An exposed tryptophan, a proline and a few other greasy side chains lie among arginines and a lysine, and a binder has to accommodate both kinds of chemistry at once. The site belongs to the abasic site processing protein of an Alphaproteobacteria bacterium, and the design is a 65-residue minibinder. Every structure and outcome here is computed, not measured.

Target: MCGRFYLTASAAEIKKRFVVDQVPELVPRYNIAPTQLAPMVAAAEKLRTVRLGRWGLVPPWSRDLSLGARMINALAEEIDEKPVFRSAFQTQRCLVPANGYYEWRTRGPRKQPYKIMLRNGALCAFAGLWEKWTPETGQPVETFTIITTRANKLVSEVYERMPVIIASADYQRWLTASDATAKRLLVPYTGTMTIAPVSDRVNNVKEDDVGLIAPIPA

Starting binder: DPRFSEDDARLMAAFGLDADEMLRQFRRLVRENPERARRLGMTAEELVREQQRALIEVLEEAAAE

Computed backbone of the complex, before any changes:
């Protein structure tokens, strides 16, 4: 599953890439984990907006946020059939900005984390779904899930699944097109990607510094 | 009337959820945001049933673990 990512792009880079007027204040994040806030890009009438969402989608009917732990990912293969996701798939698609993500390669008892990114760590966007959850008291919480597909050949050397990465030419279609058009975008990324081993410091979600993305010797 | 089945109500009770209370919650959510059913091309009753199916599927998956 995709359970960790990083976003080092500035607010200005996100503003330019996604063509949005306002971006929340951002600092580089090197170890974004479930339950944490991260930027997501959604359509709002004629514009795109960037909002902070909690990772782990929570349906509006839920009593609390705990269901989010079950919904950090949604499988592309069943997204328009599965009741918990199909309503959001029709009307609440989003993009999740990232510079890369982590996956763990299991070999016997060892789990080696790798960073996975586009060429040169270019800013990319995962396909996602969002929901608005309102507690009995307090402010509404927006939550998101990341859509996954089968890994491409390169990523399959590390793990069998990968996030769906939407190319910038497809952002508008992903956000606003028909369900059928949007579903055809839920395929493994085919462009150039880089995989490199990283320190197992990333296993501790409390670590969050630039050293996490430094490659280590193979 | 989109009541939960007896089997589904028992499953919900195992997770500390009351079927009548949850049905009232689903109906309230649909009434408070009628635009969602409209955008989905569903009646209010159809959206309530959709929410019921979503809850039950989540609970069935949790019970199988």
């Amino acid at each position: 599953m995709c359970g960790r990512f990083y976003l080092t792009a500035s607010a200005a880079e996100i503003k330019k890439r996604f063509v949005v007027d306002q971006v929340p204040e951002l600092v580089p994040r090197y170890n974004i984990a479930p339950t944490q806030l991260a930027p997501m890009v959604a359509a709002a009438e004629k514009l795109r907006t960037v909002r902070l969402g909690r990772w782990g989608l929570v349906p509006p009917w839920s009593r609390d946020l705990s269901l989010g732990a079950r919904m950090i990912n949604a499988l592309a293969e069943e997204i328009d059939e599965k009741p918990v996701f199909r309503s959001a798939f029709q009307t609440q698609r989003c993009l999740v900005p990232a510079n890369g993500y982590y996956e763990w390669r299991t070999r016997g008892p060892r789990k080696q984390p790798y960073k996975i990114m586009l060429r040169n760590g270019a800013l990319c966007a995962f396909a996602g779904l969002w929901e608005k959850w309102t507690p009995e008291t307090g402010q509404p919480v927006e939550t998101f899930t990341i859509i996954t597909t089968r890994a491409n050949k390169l990523v399959s050397e590390v793990y069998e699944r990968m996030p769906v990465i939407i190319a910038s030419a497809d952002y508008q279609r992903w956000l606003t097109a028909s369900d059928a058009t949007a579903k055809r975008l839920l395929v493994p990324y085919t462009g150039t990607m880089t995989i490199a081993p990283v320190s197992d410091r990333v296993n501790n979600v409390k670590e969050d510094d630039v050293g996490l993305i430094a490659p280590i010797p193979a | 009337d989109p009541r939960f089945s007896e089997d589904d109500a028992r499953l919900m009770a195992a997770f500390g959820l009351d079927a009548d209370e949850m049905l009232r919650q689903f109906r309230r959510l649909v009434r408070e945001n009628p635009e969602r059913a409209r955008r989905l091309g569903m009646t209010a009753e159809e959206l309530v049933r959709e929410q019921q199916r979503a809850l039950i599927e989540v609970l069935e998956e949790a019970a199988a673990e």

Each variant is compared with the parent, the best design so far. Changes are always to the binder.

Problem: Binder Arg53, in helix 4, rests against target Pro83. Can Arg53Ala be regarded as beneficial?

Solution: Yes, it is predicted to help, and it carries forward. Alanine keeps the proline contact, and binder Glu57 now reaches Pro83 too. Removing a positive charge near target Arg86 may be the reason.

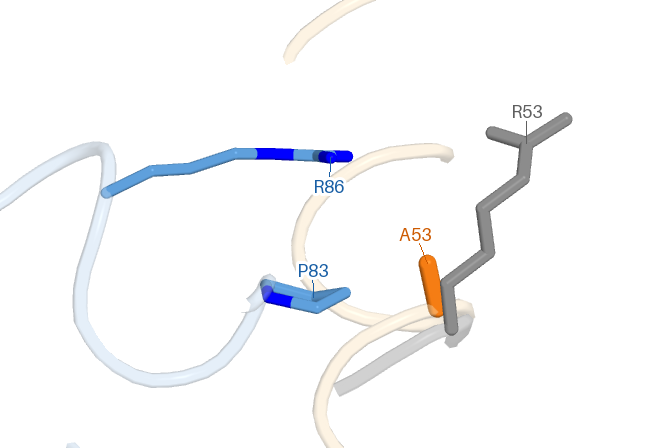
Arg53Ala beside target Pro83 and Arg86, with the old side chain gray, the new one orange and target residues blue. Here and below, any dashes link polar atoms that lie close in one sampled model; a bond that most other predictions lack is treated as absent in the text.

Problem: Ala62, near the end of helix 4, only grazes target Arg70. Does the binder bind better with Ala62Met?

Solution: Yes, predicted binding improves, and this becomes the parent. Methionine lies against Arg70, probably using the hydrocarbon part of the arginine as a packing surface. Binder Glu57 also forms a salt bridge with target Lys82.

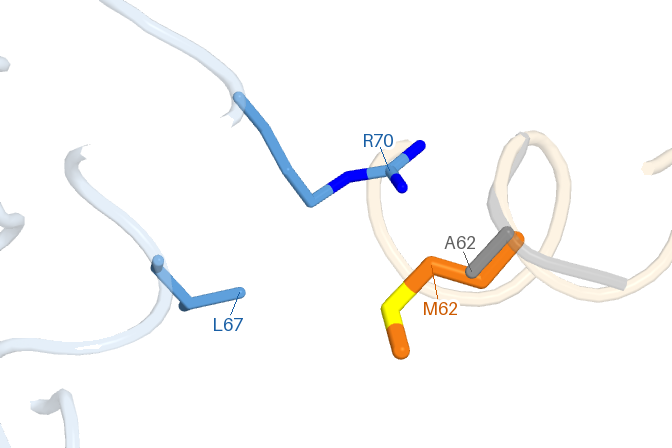
Ala62Met with target Leu67 and Arg70.

Problem: Binder loop residue Leu17 touches target Arg63. Glu50, in helix 4, forms a salt bridge with target Arg86 and a hydrogen bond with Ser87. How do Leu17Ile and Glu50His together affect recognition?

Solution: Predicted recognition suffers. Isoleucine hardly reaches Arg63, while histidine hydrogen-bonds to Arg86, Ser87 and the Pro83 backbone but loses the salt bridge. This variant alone cannot apportion the blame.

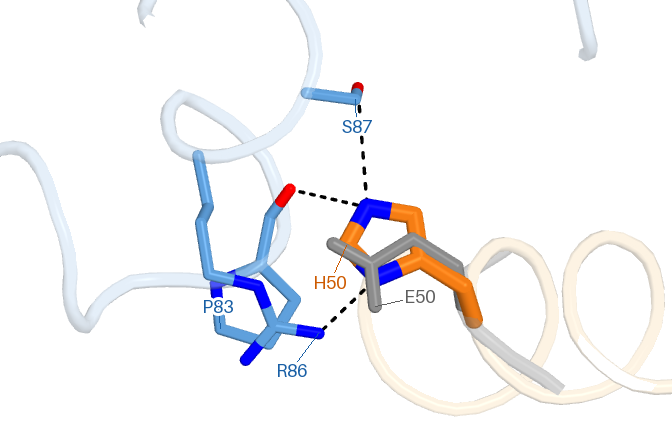
Glu50His with target Pro83, Arg86 and Ser87.

Problem: Is Glu50His alone, replacing that same partner of target Arg86, an improvement on the parent?

Solution: No, it is a predicted step backward. Histidine hydrogen-bonds to Arg86 and the Pro83 backbone, but a mostly neutral ring seems a poor substitute for a carboxylate. Binder Glu57 also loses its salt bridge to target Lys82.

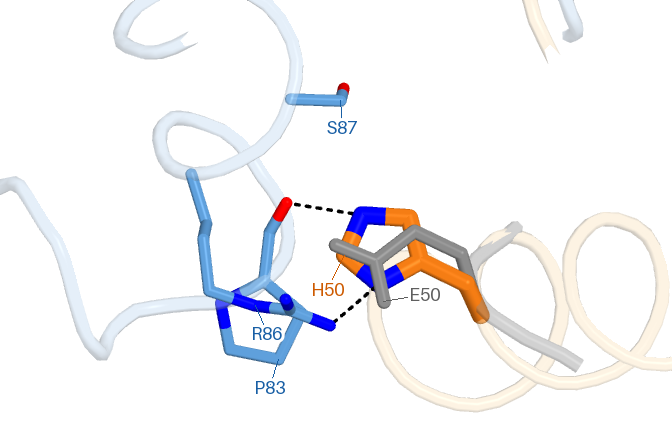
Glu50His with target Pro83, Arg86 and Ser87.

Problem: Binder Ala53 and Glu57 both touch target Pro83, and Glu57 pairs with Lys82. True or false: Ala53Gly with Glu57Tyr changes binding very little.

Solution: False; predicted binding deteriorates sharply. Glycine nearly loses the proline. Tyrosine covers target Lys82, Pro83 and Val84, but offers the lysine a hydrogen bond in place of a salt bridge. Lost charge pairing and a helix loosened by glycine could both contribute.

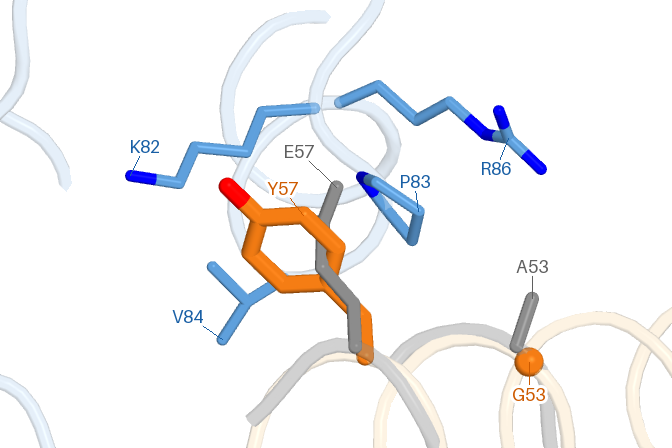
Ala53Gly and Glu57Tyr with target Lys82, Pro83, Val84 and Arg86.

Problem: Binder Glu50 pairs with target Arg86, and Ala53 sits on Pro83. Does binding survive Glu50Asn with Ala53Arg intact?

Solution: No, it weakens greatly in the prediction. Asparagine hydrogen-bonds to the Pro83 backbone but abandons Arg86, while the restored arginine puts a like charge beside that target residue. Together they probably turn attraction into repulsion.

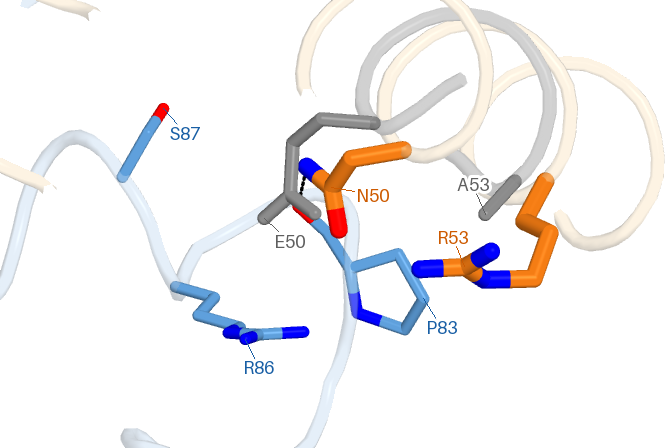
Glu50Asn and Ala53Arg with target Pro83, Arg86 and Ser87.

Problem: Binder Arg24, in helix 2, has no lasting contact with the target. Is Arg24Ala beneficial?

Solution: No, it is predicted to be inconsequential, and the parent stays. Alanine makes no contact either, so the position appears to lie outside the interface.

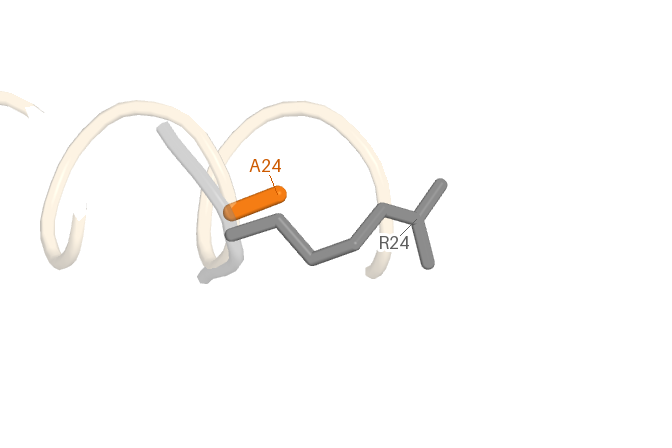
Arg24Ala, with no target residue close enough to draw.

Problem: Binder Arg49, in helix 4, also lacks a steady target partner. Is binding better with Arg49Ala?

Solution: No, it is modelled as about the same. Alanine touches nothing on the target, and binder Gln25 loses a hydrogen bond to the backbone of target Trp61 at no apparent cost. Simply removing positive charge does not seem to be enough.

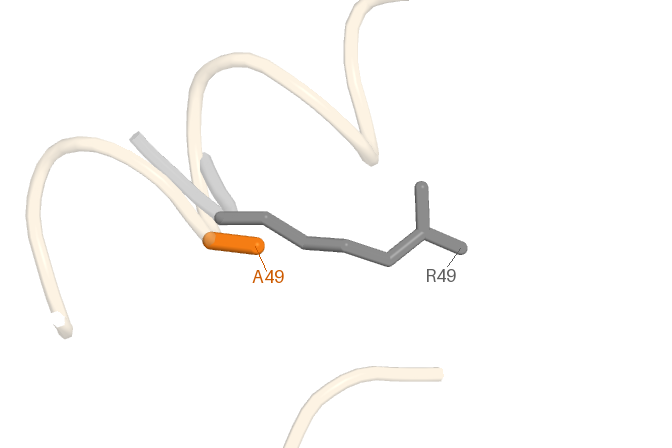
Arg49Ala, with no target residue near enough to show.

Problem: What happens to recognition when Glu50Tyr replaces the binder's acid facing target Arg86 and Ser87?

Solution: Predicted recognition suffers badly. Tyrosine lies against Pro83, Arg86 and Ser87 and finds backbone hydrogen bonds, yet the salt bridges to Arg86 and, from binder Glu57, to Lys82 disappear. Every replacement tried at 50 removes the negative charge, which suggests that extra contact cannot make up for it.

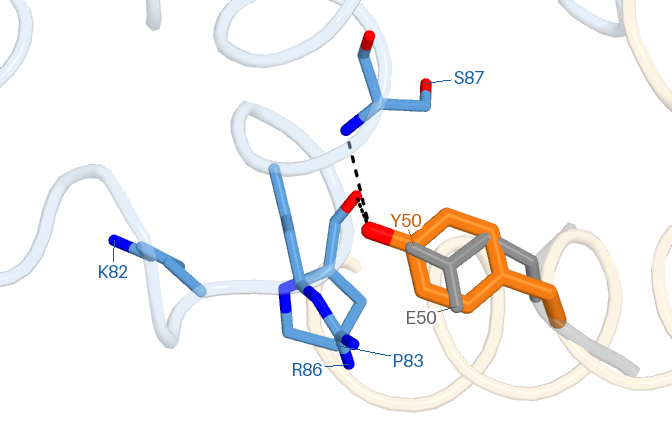
Glu50Tyr with target Lys82, Pro83, Arg86 and Ser87.

Problem: Binder Phe26 in helix 2 and Gln51 in helix 4 both lean on target Trp61. Is Phe26Met with Gln51His an improvement on the parent?

Solution: Yes, a predicted improvement, and both changes carry forward. Both new residues still touch Trp61, while binder Val58 gains contact with target Met71 and binder Arg36 hydrogen-bonds to Ser87. A flexible methionine and a flat histidine may fit the indole ring better, though neither can be credited separately.

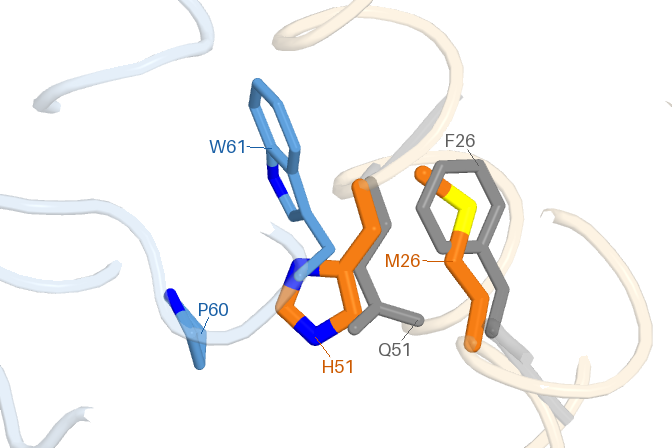
Phe26Met and Gln51His with target Pro60 and Trp61.

Problem: In this parent, binder Leu17 only brushes target Arg63. True or false: Leu17Met changes binding very little.

Solution: True, according to the prediction, so leucine stays. Methionine makes no steady contact, and there was probably little to lose here.

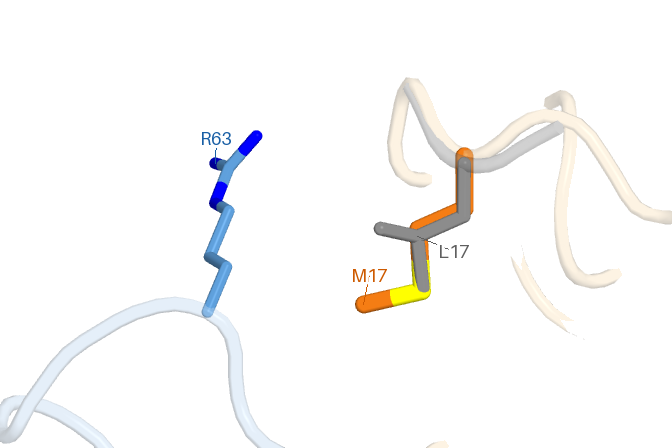
Leu17Met with target Arg63.

Problem: Binder Met22, in helix 2, makes glancing contact with target Trp61. Does binding survive Met22Trp intact?

Solution: No, it is predicted to weaken. The new tryptophan does settle against Trp61, but binder Leu29 loses its contact there. The bulky ring may disturb an already well-filled pocket.

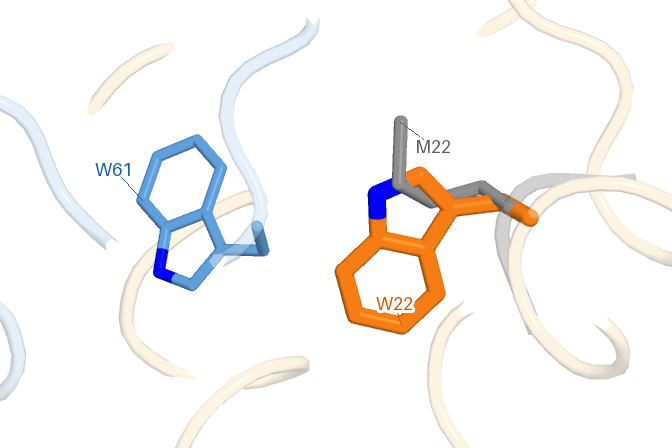
Met22Trp with target Trp61.

Problem: Binder Met22 skims target Trp61, and Met62 rests on Arg70. Can Met22Leu with Met62Ala be regarded as beneficial?

Solution: No, the pair is predicted to be detrimental. Leucine stays as marginal to Trp61 as methionine was, while alanine gives up most of the Arg70 contact. That fits the earlier gain from Ala62Met, although a cost from leucine cannot be excluded.

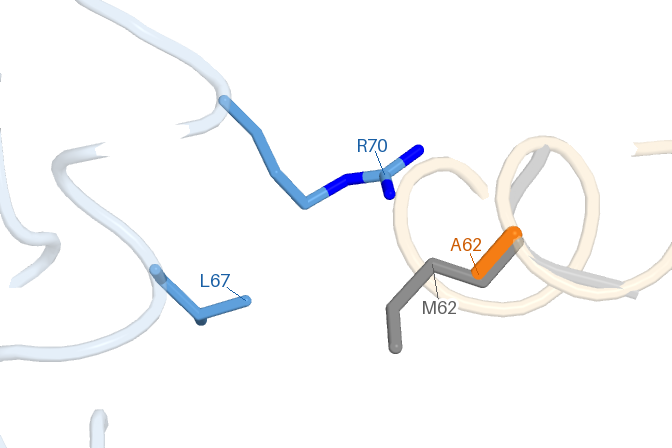
Met62Ala with target Leu67 and Arg70.

Problem: Binder Ala53 touches target Pro83, and Ala54 nestles among Trp61, Pro83 and Val84. Is binding better with Ala53Asp and Ala54Ser?

Solution: No, predicted binding is about the same, and the alanines stay. Aspartate forms a salt bridge with Arg86, and serine hydrogen-bonds to Trp61 but lets go of Val84. Binder Glu57 loses its salt bridge to target Lys82, so gains and losses may cancel.

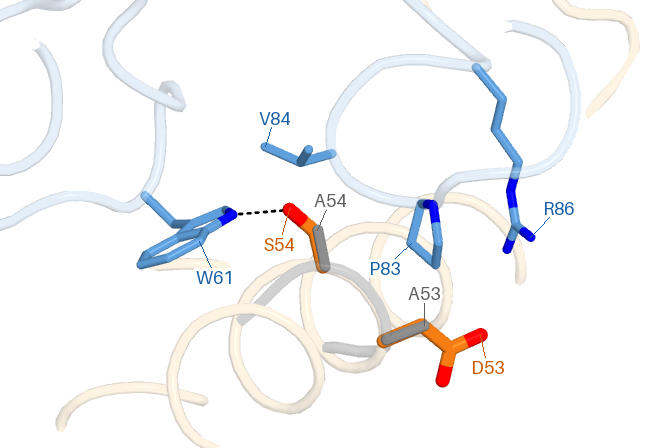
Ala53Asp and Ala54Ser with target Trp61, Pro83, Val84 and Arg86.

Problem: Binder Leu29, in helix 2, covers target Pro60 and Trp61. How does Leu29Ile affect recognition?

Solution: It looks essentially the same in the model, and the parent is kept. Isoleucine touches the same residues, so either nonpolar shape seems to serve.

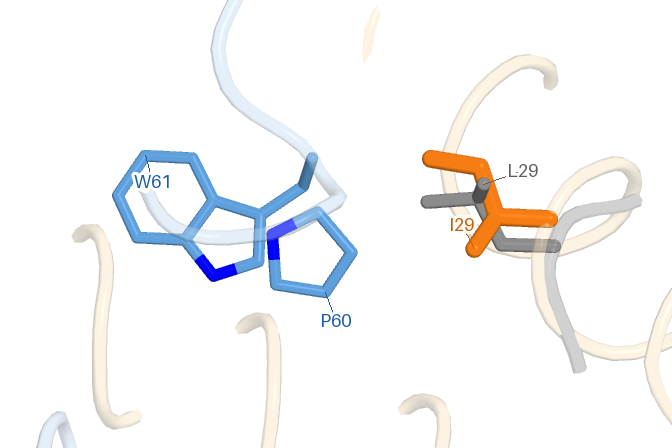
Leu29Ile with target Pro60 and Trp61.

Problem: Binder Arg36, in helix 3, forms a salt bridge with target Glu131 and a hydrogen bond with Ser87. Is Arg36Met an improvement on the parent?

Solution: No, the prediction is a step backward. Methionine loses both interactions and only brushes target Gln92. It has much of arginine's length, so the charged, hydrogen-bonding tip is probably what matters.

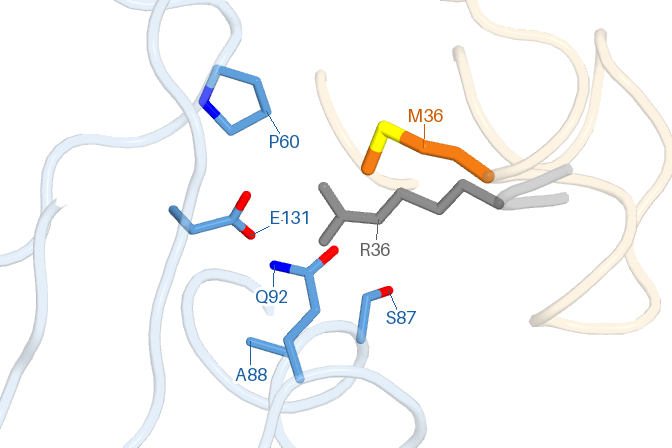
Arg36Met with target Pro60, Ser87, Ala88, Gln92 and Glu131.

The best design combines Phe26Met, Gln51His, Arg53Ala and Ala62Met. It is predicted to bind far better than the starting design, with a confidently modelled interface.

Final binder: DPRFSEDDARLMAAFGLDADEMLRQMRRLVRENPERARRLGMTAEELVREHQAALIEVLEEMAAE

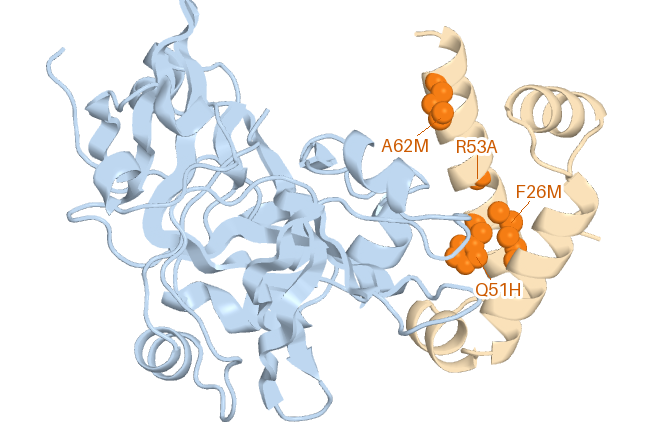
The final complex, with the target pale blue, the binder pale orange and the changed side chains as orange spheres.

The predictions favor a snug, mostly nonpolar pocket for target Trp61, built from binder Met26, Leu29, His51, Ala54 and Leu55. Isoleucine is tolerated at 29, but tryptophan at 22 is disfavored. Beside target Pro83, position 53 does better with alanine than with arginine. A long nonpolar side chain at 62 suits target Arg70, while binder Val58 and Leu40 cover target Met71 and the Ser87–Thr91 stretch.

Around that core, the predictions favor opposite charges. The clearest cases are binder Glu50 against target Arg86 and binder Arg36 against Glu131. The modelled interface also pairs binder Glu57 and Glu61 with Lys82, Glu65 with Arg70, and Glu21 with Arg63, though these were not tested singly. Binder positions 17, 24 and 49 appear to matter little. The main things to avoid are a positive charge near target Arg86 and the trade of a salt bridge at 36 or 50 for a neutral side chain, even one that touches more of the target.